Mutating a minibinder against a DUF4276 family protein

The target is a DUF4276 family protein: MKTIVFFLEGPSEREMLEGLLPRILPADARIRYMVFKGKQDLEKNLVRRLRGWRLPDSVFVVMRDQDSGNCHVVKQKLVDLCQQAGKDDVLIRVACHELESFYLGDLDAVEKGLGIRGLSAKQNNRKYRNPDNLGNPAEEIGKLTAGLYQKVAGSRAIGQHLDPACNRSHSFTVLVSGIRRLLEAT

The starting binder has 70 residues: NKNEIMEEFNALLIEYLKLSREGPLAEKYIKIMQEIGKLVKKVTEEGDEEAAKKLKEKKAALKKLKAEMQ

In silico complex, binder last:
Amino acid sequence: MKTIVFFLEGPSEREMLEGLLPRILPADARIRYMVFKGKQDLEKNLVRRLRGWRLPDSVFVVMRDQDSGNCHVVKQKLVDLCQQAGKDDVLIRVACHELESFYLGDLDAVEKGLGIRGLSAKQNNRKYRNPDNLGNPAEEIGKLTAGLYQKVAGSRAIGQHLDPACNRSHSFTVLVSGIRRLLEAT
Amino acid sequence: NKNEIMEEFNALLIEYLKLSREGPLAEKYIKIMQEIGKLVKKVTEEGDEEAAKKLKEKKAALKKLKAEMQ
Repeated sequence: MKTIVFFLEGPSEREMLEGLLPRILPADARIRYMVFKGKQDLEKNLVRRLRGWRLPDSVFVVMRDQDSGNCHVVKQKLVDLCQQAGKDDVLIRVACHELESFYLGDLDAVEKGLGIRGLSAKQNNRKYRNPDNLGNPAEEIGKLTAGLYQKVAGSRAIGQHLDPACNRSHSFTVLVSGIRRLLEAT
Repeated sequence: NKNEIMEEFNALLIEYLKLSREGPLAEKYIKIMQEIGKLVKKVTEEGDEEAAKKLKEKKAALKKLKAEMQ
């Protein structure tokens, strides 16, 4: 039995994962969430929390938004912190711009989660073919849903419907495949 | 407070998702939910007192409409 521990920037990530993970992990997988109050809080406490985690057969995922930063710099900083904690094989994932890129990559999930129609037909529009290229995905989903999307409640509602096999967000696809590979390797 | 307003919105969203999507009452329900979402944002992000009054009114309208749909 393996425990997968998620280090998360905030509650929206937890809500999304609670909807998604039961559909991609074995039923006997143990899932633990460490939810922080933003990127600075996560980075300040990561080493201590990793060092203090003593449960055997544990694997770790660190999730952080890119925001306006450089993706490689953000990832390398997290790699260095995990090495400092003495953990070698931590999955580090940086979401392009914002978490909402994952939702714009699966407009069918947005329709089902928020109970509105007509969004999935827009998935092949230029803007939504590559949602990781949008600088303002939170603003975009707000417009698309005419105000119905709220960050935490929307992540809870949409996360339950995200298709792990079909999403136009490459950062989402890499997250899912990385989680699966992490559990297979150990 | 902000947390209470957001949890109330989540509860409204859950009830909304249980309802039939067919007919003109369902369309009116969706529009009121969207208005509530915009008002919640104004109240929680800006402290907008006029939006708080409108939010109360829209919640009451939603409750009345839900009763008509049943």

The site on the target comprises Gly113, Leu114, Thr145, Ala153, Arg156 and Ala157 in helices, and Gly115, Ile116, Ala146, Gly147, Leu148 and Gln150 in loops. The binder meets it with helices 1 and 2. Throughout, residues numbered above 100 are the target's and the rest are the binder's.

All structures and binding effects here are computed, and none is measured. Each candidate is made from the best design so far, the incumbent, and compared with it.

1. The binder is altered by F9I, and its predicted grip on the target loosens. Phe9, on helix 1, rests against target Gln150, whereas Ile9 only grazes Leu148 and the binder sits differently. The flat ring probably helps set the binder's orientation in a way that a shorter, branched side chain cannot. The starting design remains the incumbent.

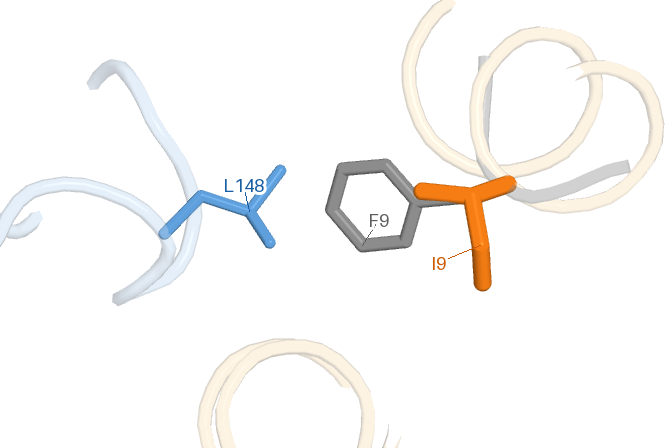
F9I near target Leu148, with the old binder laid onto the new pose, the old side chain in gray, the new one in orange and target residues in blue. Only one of the repeated predictions is pictured each time, with dashes for its possible hydrogen bonds; some don't hold up in repeat predictions, and the text doesn't count them.

2. Here is what L13F, R21K and M33E do to this binder: they sharply lower predicted affinity. In the incumbent, Leu13 lies against target Leu114, Met33 of helix 2 covers Leu148, and the loop residue Arg21 is peripheral. The candidate cannot be placed reliably on the target. A charge beside nonpolar Leu148 is a plausible cause, but no mutation is isolated.

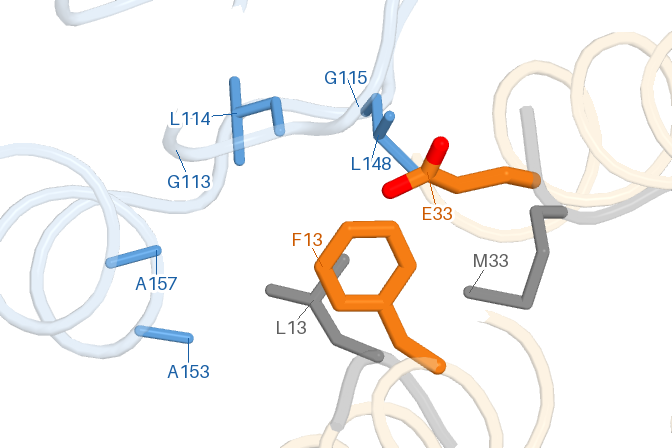
L13F and M33E, laid onto the incumbent's pose, near target Leu114, Leu148, Ala153 and Ala157.

3. M33W, V40N and K41Q are predicted to render the binder far less potent than the incumbent. All lie on helix 2, where Met33 meets target Leu148 while Val40 and Lys41 only brush Gln150. No dependable complex emerges. Tryptophan may be too bulky to replace flexible methionine, though asparagine could also weaken the helix.

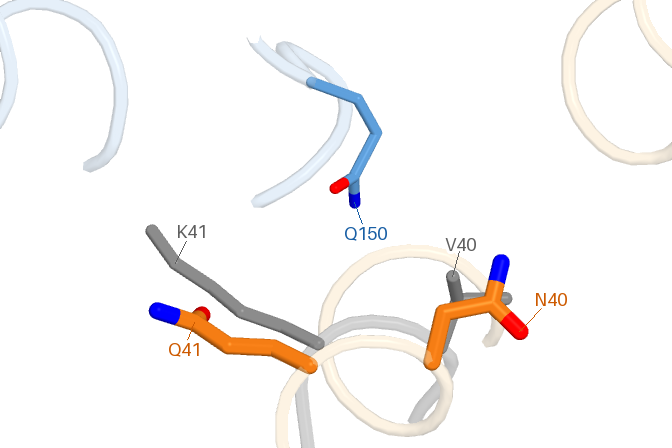
K41Q and V40N, laid onto the incumbent's pose, beside target Gln150.

4. Bearing L13W, K38F and K41Q, the binder is expected to bind much less strongly. Large rings replace Leu13, which touches target Leu114, and Lys38, which runs along Ala146 and Gly147. Crowding is possible at either place, but the modelled placement is too uncertain to show it.

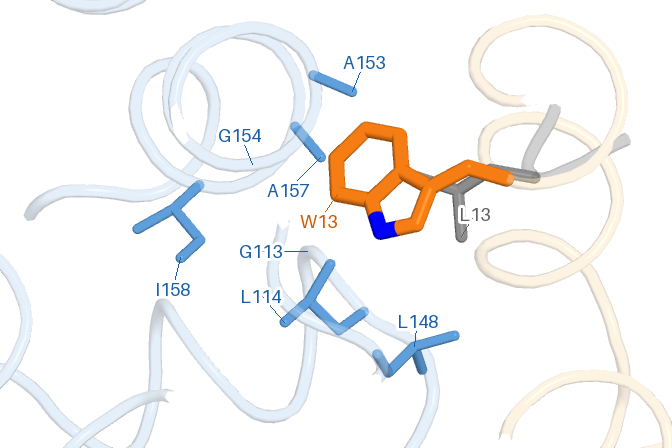
L13W, laid onto the incumbent's pose, among target Leu114, Leu148, Ala153, Ala157 and Ile158.

5. The binder is altered by L13A, and its computed grip weakens. The binder shifts, so that Ala13 meets target Leu148 and Gln150 instead of Leu114. Ile14 and Leu17 now reach Gln150, and Phe9 moves from Gln150 to Gly147. Hydrogen bonds from Asn10 to Arg156 and from Tyr16 to the Gly115 backbone are lost. Alanine seems too small to hold helix 1 in register.

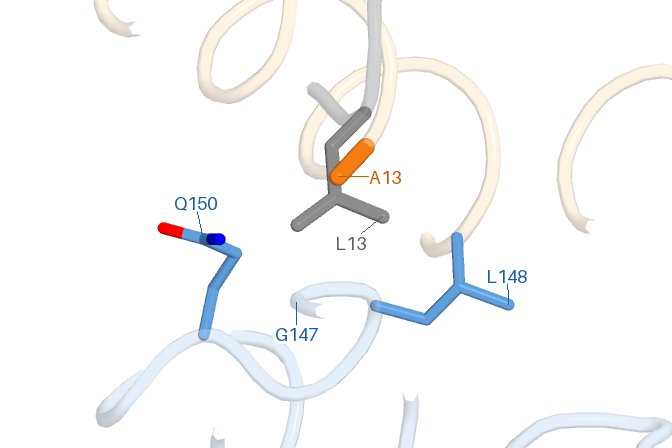
L13A near target Gly147, Leu148 and Gln150, with the old binder laid onto the new pose.

6. Here is what G37L does: it greatly lowers predicted affinity. The backbone of Gly37, on helix 2, hydrogen-bonds to target Gln150, and with leucine there is no trustworthy binding geometry. Glycine has no side chain, so it probably permits a close approach that leucine blocks.

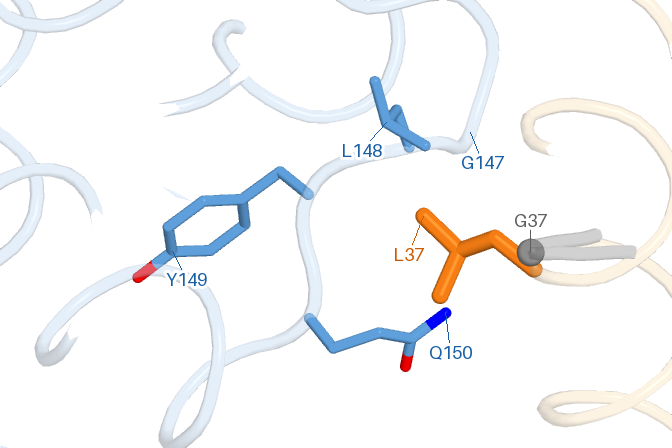
G37L, laid onto the incumbent's pose, beside target Gly147, Leu148, Tyr149 and Gln150.

7. F9Y, N10D and L13F are predicted to make the binder more potent. Tyr9 keeps the contact with target Gln150 and adds a hydrogen bond to the Leu148 backbone, as its hydroxyl allows. Phe13 retains Leu114 and extends across Leu148, Ala153 and Ala157, a nonpolar patch suited to a ring. Asp10 gives up the hydrogen bond and packing with Arg156 and merely skims Ala153, while Tyr16 moves its packing from Gly115 to Leu148. The gains appear to outweigh the losses, though no single mutation can take the credit. This candidate becomes the incumbent.

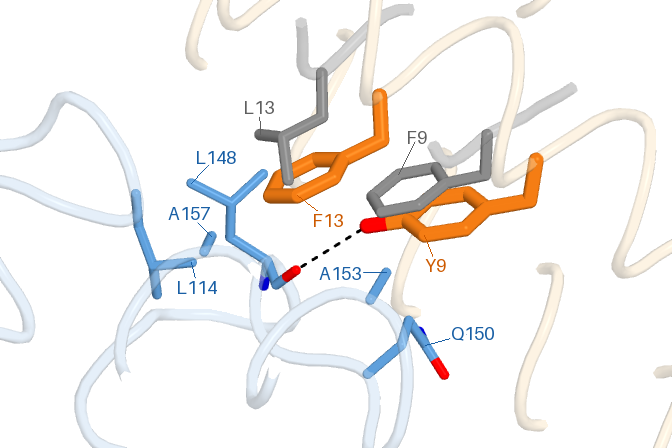
L13F and F9Y with target Leu114, Leu148, Gln150, Ala153 and Ala157.

8. Bearing Y16L, R21A and Q34R, the binder is modelled as binding far less strongly. In the incumbent, Tyr16 on helix 1 hydrogen-bonds to the backbone of target Leu114 and Gly115. Gln34 on helix 2 bonds to the Thr145 backbone and touches Ala146 and Leu148, while Arg21 makes little contact. The candidate has no reliable placement, perhaps because leucine cannot supply the tyrosine's bonds and arginine differs from glutamine in reach.

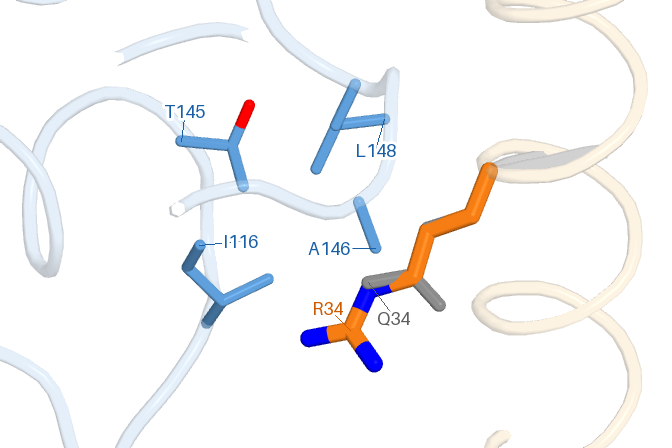
Q34R, laid onto the incumbent's pose, near target Ile116, Thr145, Ala146 and Leu148.

9. The binder is altered by Y16L, G37Y and K38L, and its predicted grip is greatly loosened. The mutations remove the Tyr16 hydroxyl, put a ring where Gly37 approaches target Gln150, and replace the lysine lying along Ala146 and Gly147. No clear complex is found. Given candidate 6, bulk at position 37 could be enough to explain this.

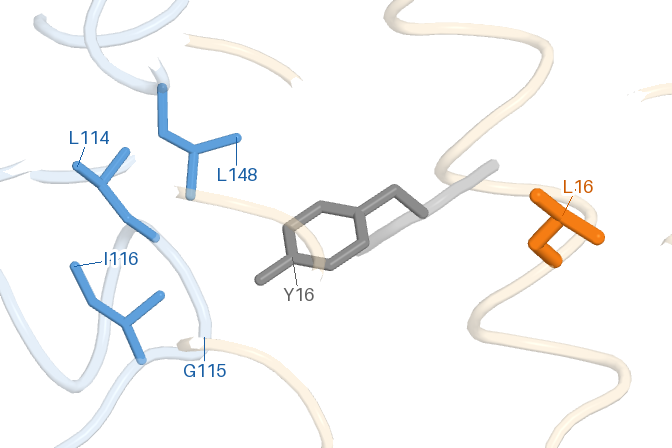
Y16L, laid onto the incumbent's pose, near target Leu114, Gly115, Ile116 and Leu148.

10. Here is what I30L does: it raises predicted affinity. In the incumbent, Ile30 on helix 2 hardly reaches target Gly115 and Ile116, whereas Leu30 settles against Ile116. Met6 also gains contact with Gln150, and Arg21 with Gly115. Moving the branch one carbon outward apparently improves the nonpolar fit without adding size. I30L is carried forward.

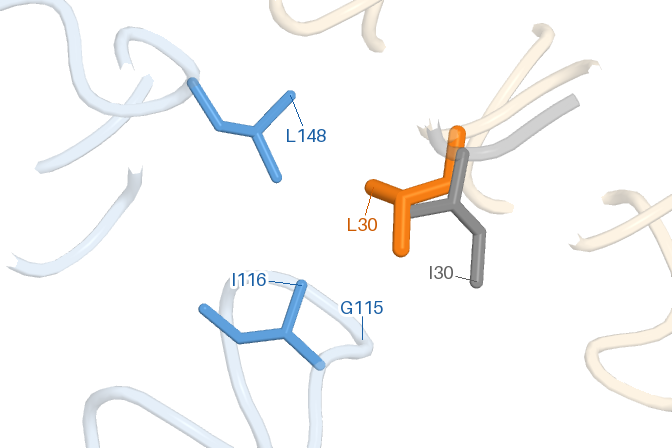
I30L with target Gly115, Ile116 and Leu148.

11. M6F, Y16F and L30A are expected to leave the binder much less potent. Met6 on helix 1 rests on target Gln150 in the incumbent, and the effect of a ring there is unclear because the candidate cannot be positioned with confidence. Phe16 lacks the hydroxyl for bonding to the target backbone, and Ala30 is probably too short to reach Ile116.

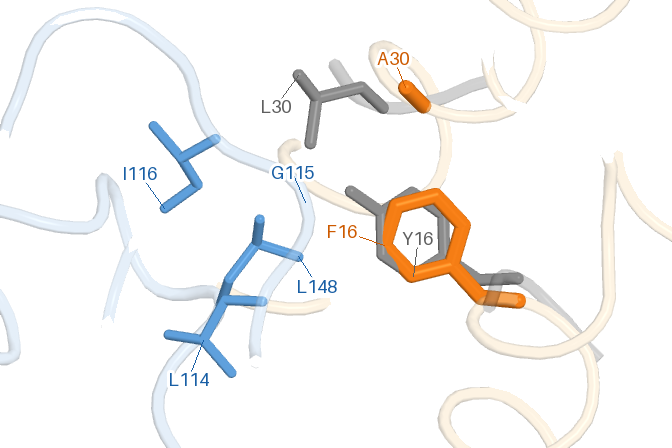
Y16F and L30A with target Leu114, Gly115, Ile116 and Leu148.

12. Bearing Y16N, the binder is predicted to bind far less strongly. This mutation isolates Tyr16, and its loss alone leaves no dependable pose. Asparagine can form hydrogen bonds, but it presumably falls short of the backbone of target Leu114 and Gly115, and it offers Leu148 no ring.

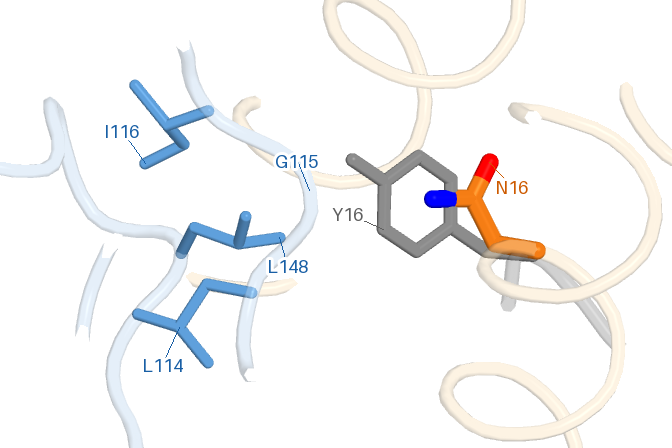
Y16N, laid onto the incumbent's pose, near target Leu114, Gly115, Ile116 and Leu148.

13. The binder is altered by Y9S, Y16F and K38Y, and its computed grip weakens sharply. In the incumbent, both tyrosines bond to the target backbone and Lys38 lies along Ala146 and Gly147. The new arrangement is uncertain. Losing the reach of Tyr9 and the hydroxyl of Tyr16 is a likely cause, although Tyr38 may contribute.

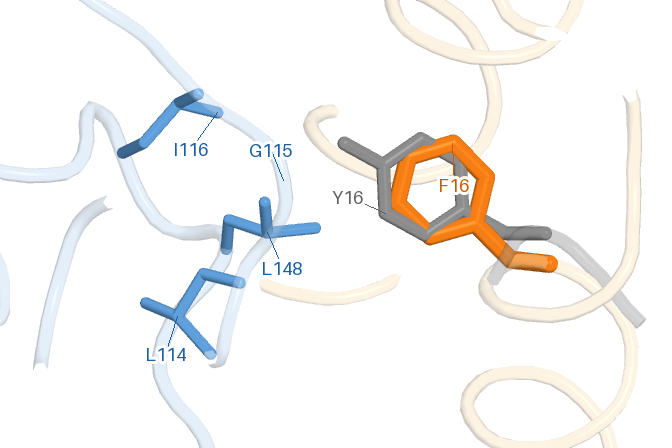
Y16F, laid onto the incumbent's pose, near target Leu114, Gly115, Ile116 and Leu148.

14. Here is what L17Y, E22Y and L30T do: they greatly lower predicted affinity. Leu17 on helix 1 and Leu30 make nonpolar contacts with target Leu114 and Ile116 respectively, while Glu22 in the loop only brushes Arg117. No reliable complex results. Tyrosine may crowd position 17, and the smaller, polar threonine may suit Ile116 poorly.

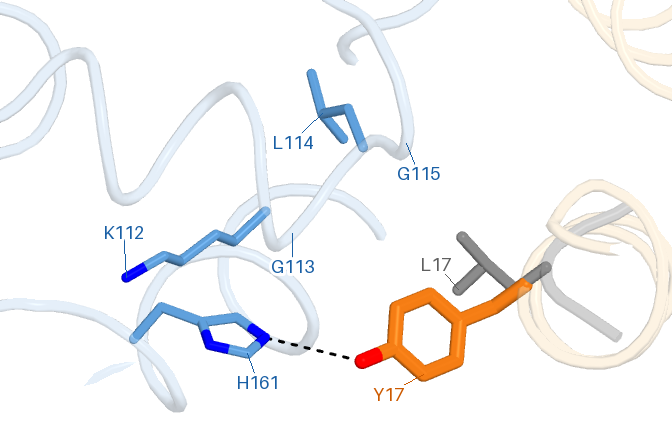
L17Y, laid onto the incumbent's pose, near target Lys112, Gly113, Leu114, Gly115 and His161.

15. F13M is predicted to leave the binder about as potent as the incumbent. Met13 still covers target Leu114, Leu148 and Ala153, but misses Ala157. Tyr16 gains packing against Leu114, while Leu30 loses Ile116. A long nonpolar chain can apparently do most of the ring's work. The incumbent stays, with Phe13.

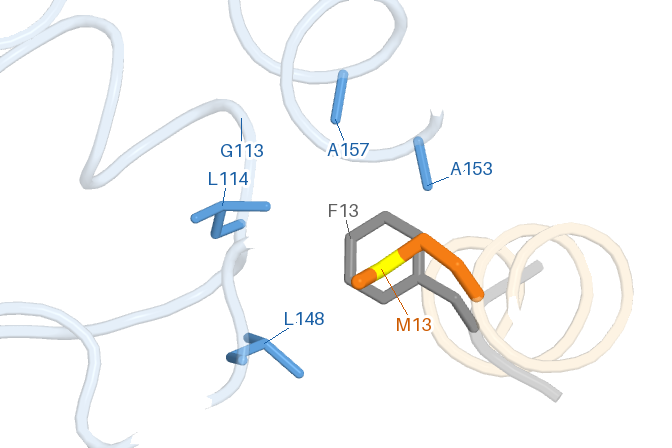
F13M with target Leu114, Leu148, Ala153 and Ala157.

16. Bearing I14A, R21K and E22K, the binder is expected to bind more strongly. Position 14 on helix 1 has no persistent target contact before or after. In the loop, Lys21 only grazes target Gly115, where Arg21 rested, and Lys22 loses the faint contact with Arg117. These contacts do not explain the gain. All three mutations pass into the new incumbent.

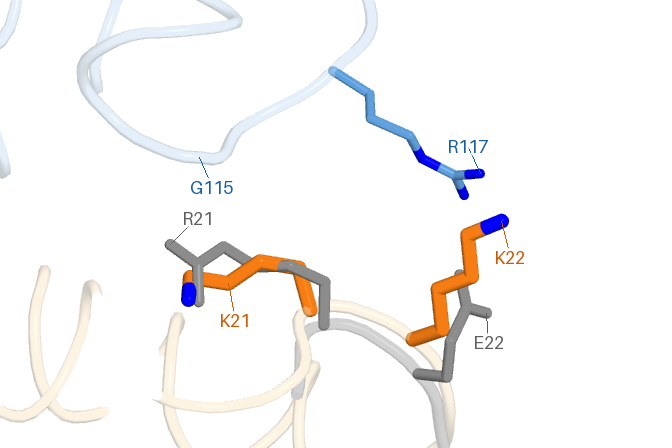
R21K and E22K with target Gly115 and Arg117.

17. The binder is altered by L17R, Q34A and K38G, and its modelled grip becomes much looser. Arg17 trades packing against target Leu114 for a hydrogen bond to the Gly113 backbone. Ala34 loses the bond to Thr145, neither Ala34 nor Gly38 sits firmly on Ala146, and Met6 leaves Gln150. The new bond seems unable to repay losses on both helices.

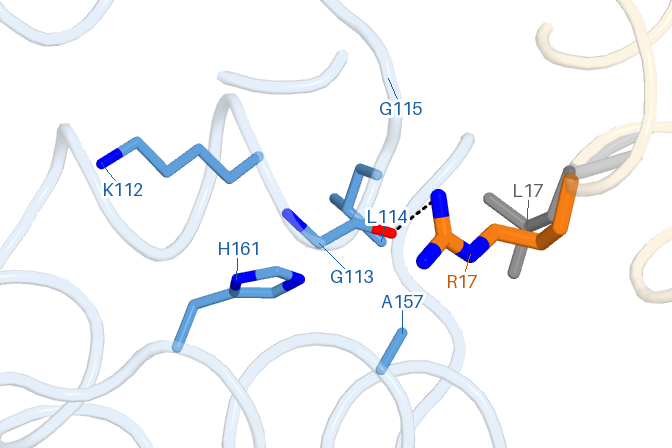
L17R with target Lys112, Gly113, Leu114, Gly115, Ala157 and His161.

18. Here is what L17I does: it sharply lowers predicted affinity. Ile17 touches target Leu114 as Leu17 does, so the contacts leave the drop unexplained. Branching next to the backbone may suit the helix or the local fit less well. The incumbent is kept.

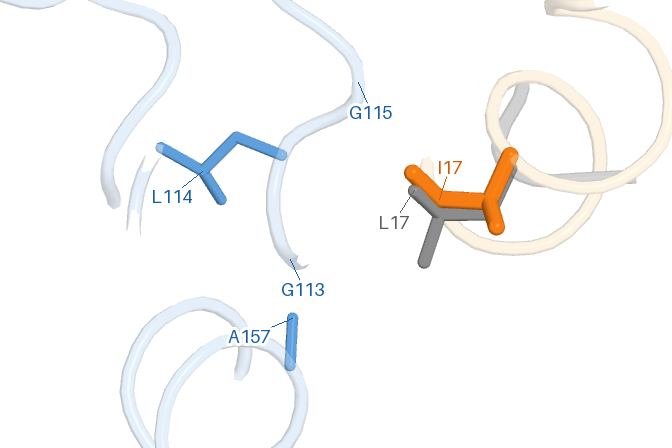
L17I with target Gly113, Leu114, Gly115 and Ala157.

The best design is candidate 16, which carries F9Y, N10D, L13F, I14A, R21K, E22K and I30L. Its interface is modelled with confidence, and it is predicted to bind far better than the start.

Its sequence is: NKNEIMEEYDALFAEYLKLSKKGPLAEKYLKIMQEIGKLVKKVTEEGDEEAAKKLKEKKAALKKLKAEMQ

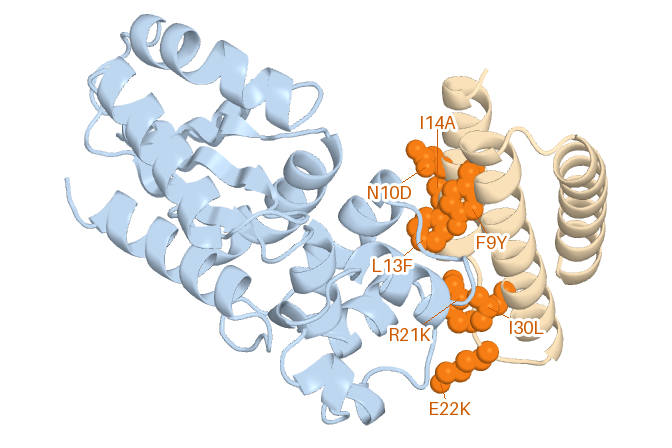
The whole final complex, with the target in pale blue, the binder in pale orange and side chains that differ from the start as orange spheres.

Against this target, the predictions favor nonpolar cover for Leu114, Ile116 and Leu148, combined with hydrogen bonds to the exposed backbone. On binder helix 1, that means tyrosine at 16, phenylalanine or methionine at 13 and leucine at 17, with Met6 and Tyr9 against target Gln150. On helix 2, it means leucine at 30 and glycine at 37. Met33, Gln34 and Lys38 complete the interface, although the evidence for them, as for the Tyr9 hydroxyl, comes from grouped mutations.

The predictions disfavor isoleucine at 9, alanine at 13, replacement of Tyr16 and bulk at 37. Negative charge at 33 is also suspect, since the mutations that accompany M33E both appear in the best design. Even isomers need separate testing, as leucine is favored over isoleucine at both 17 and 30.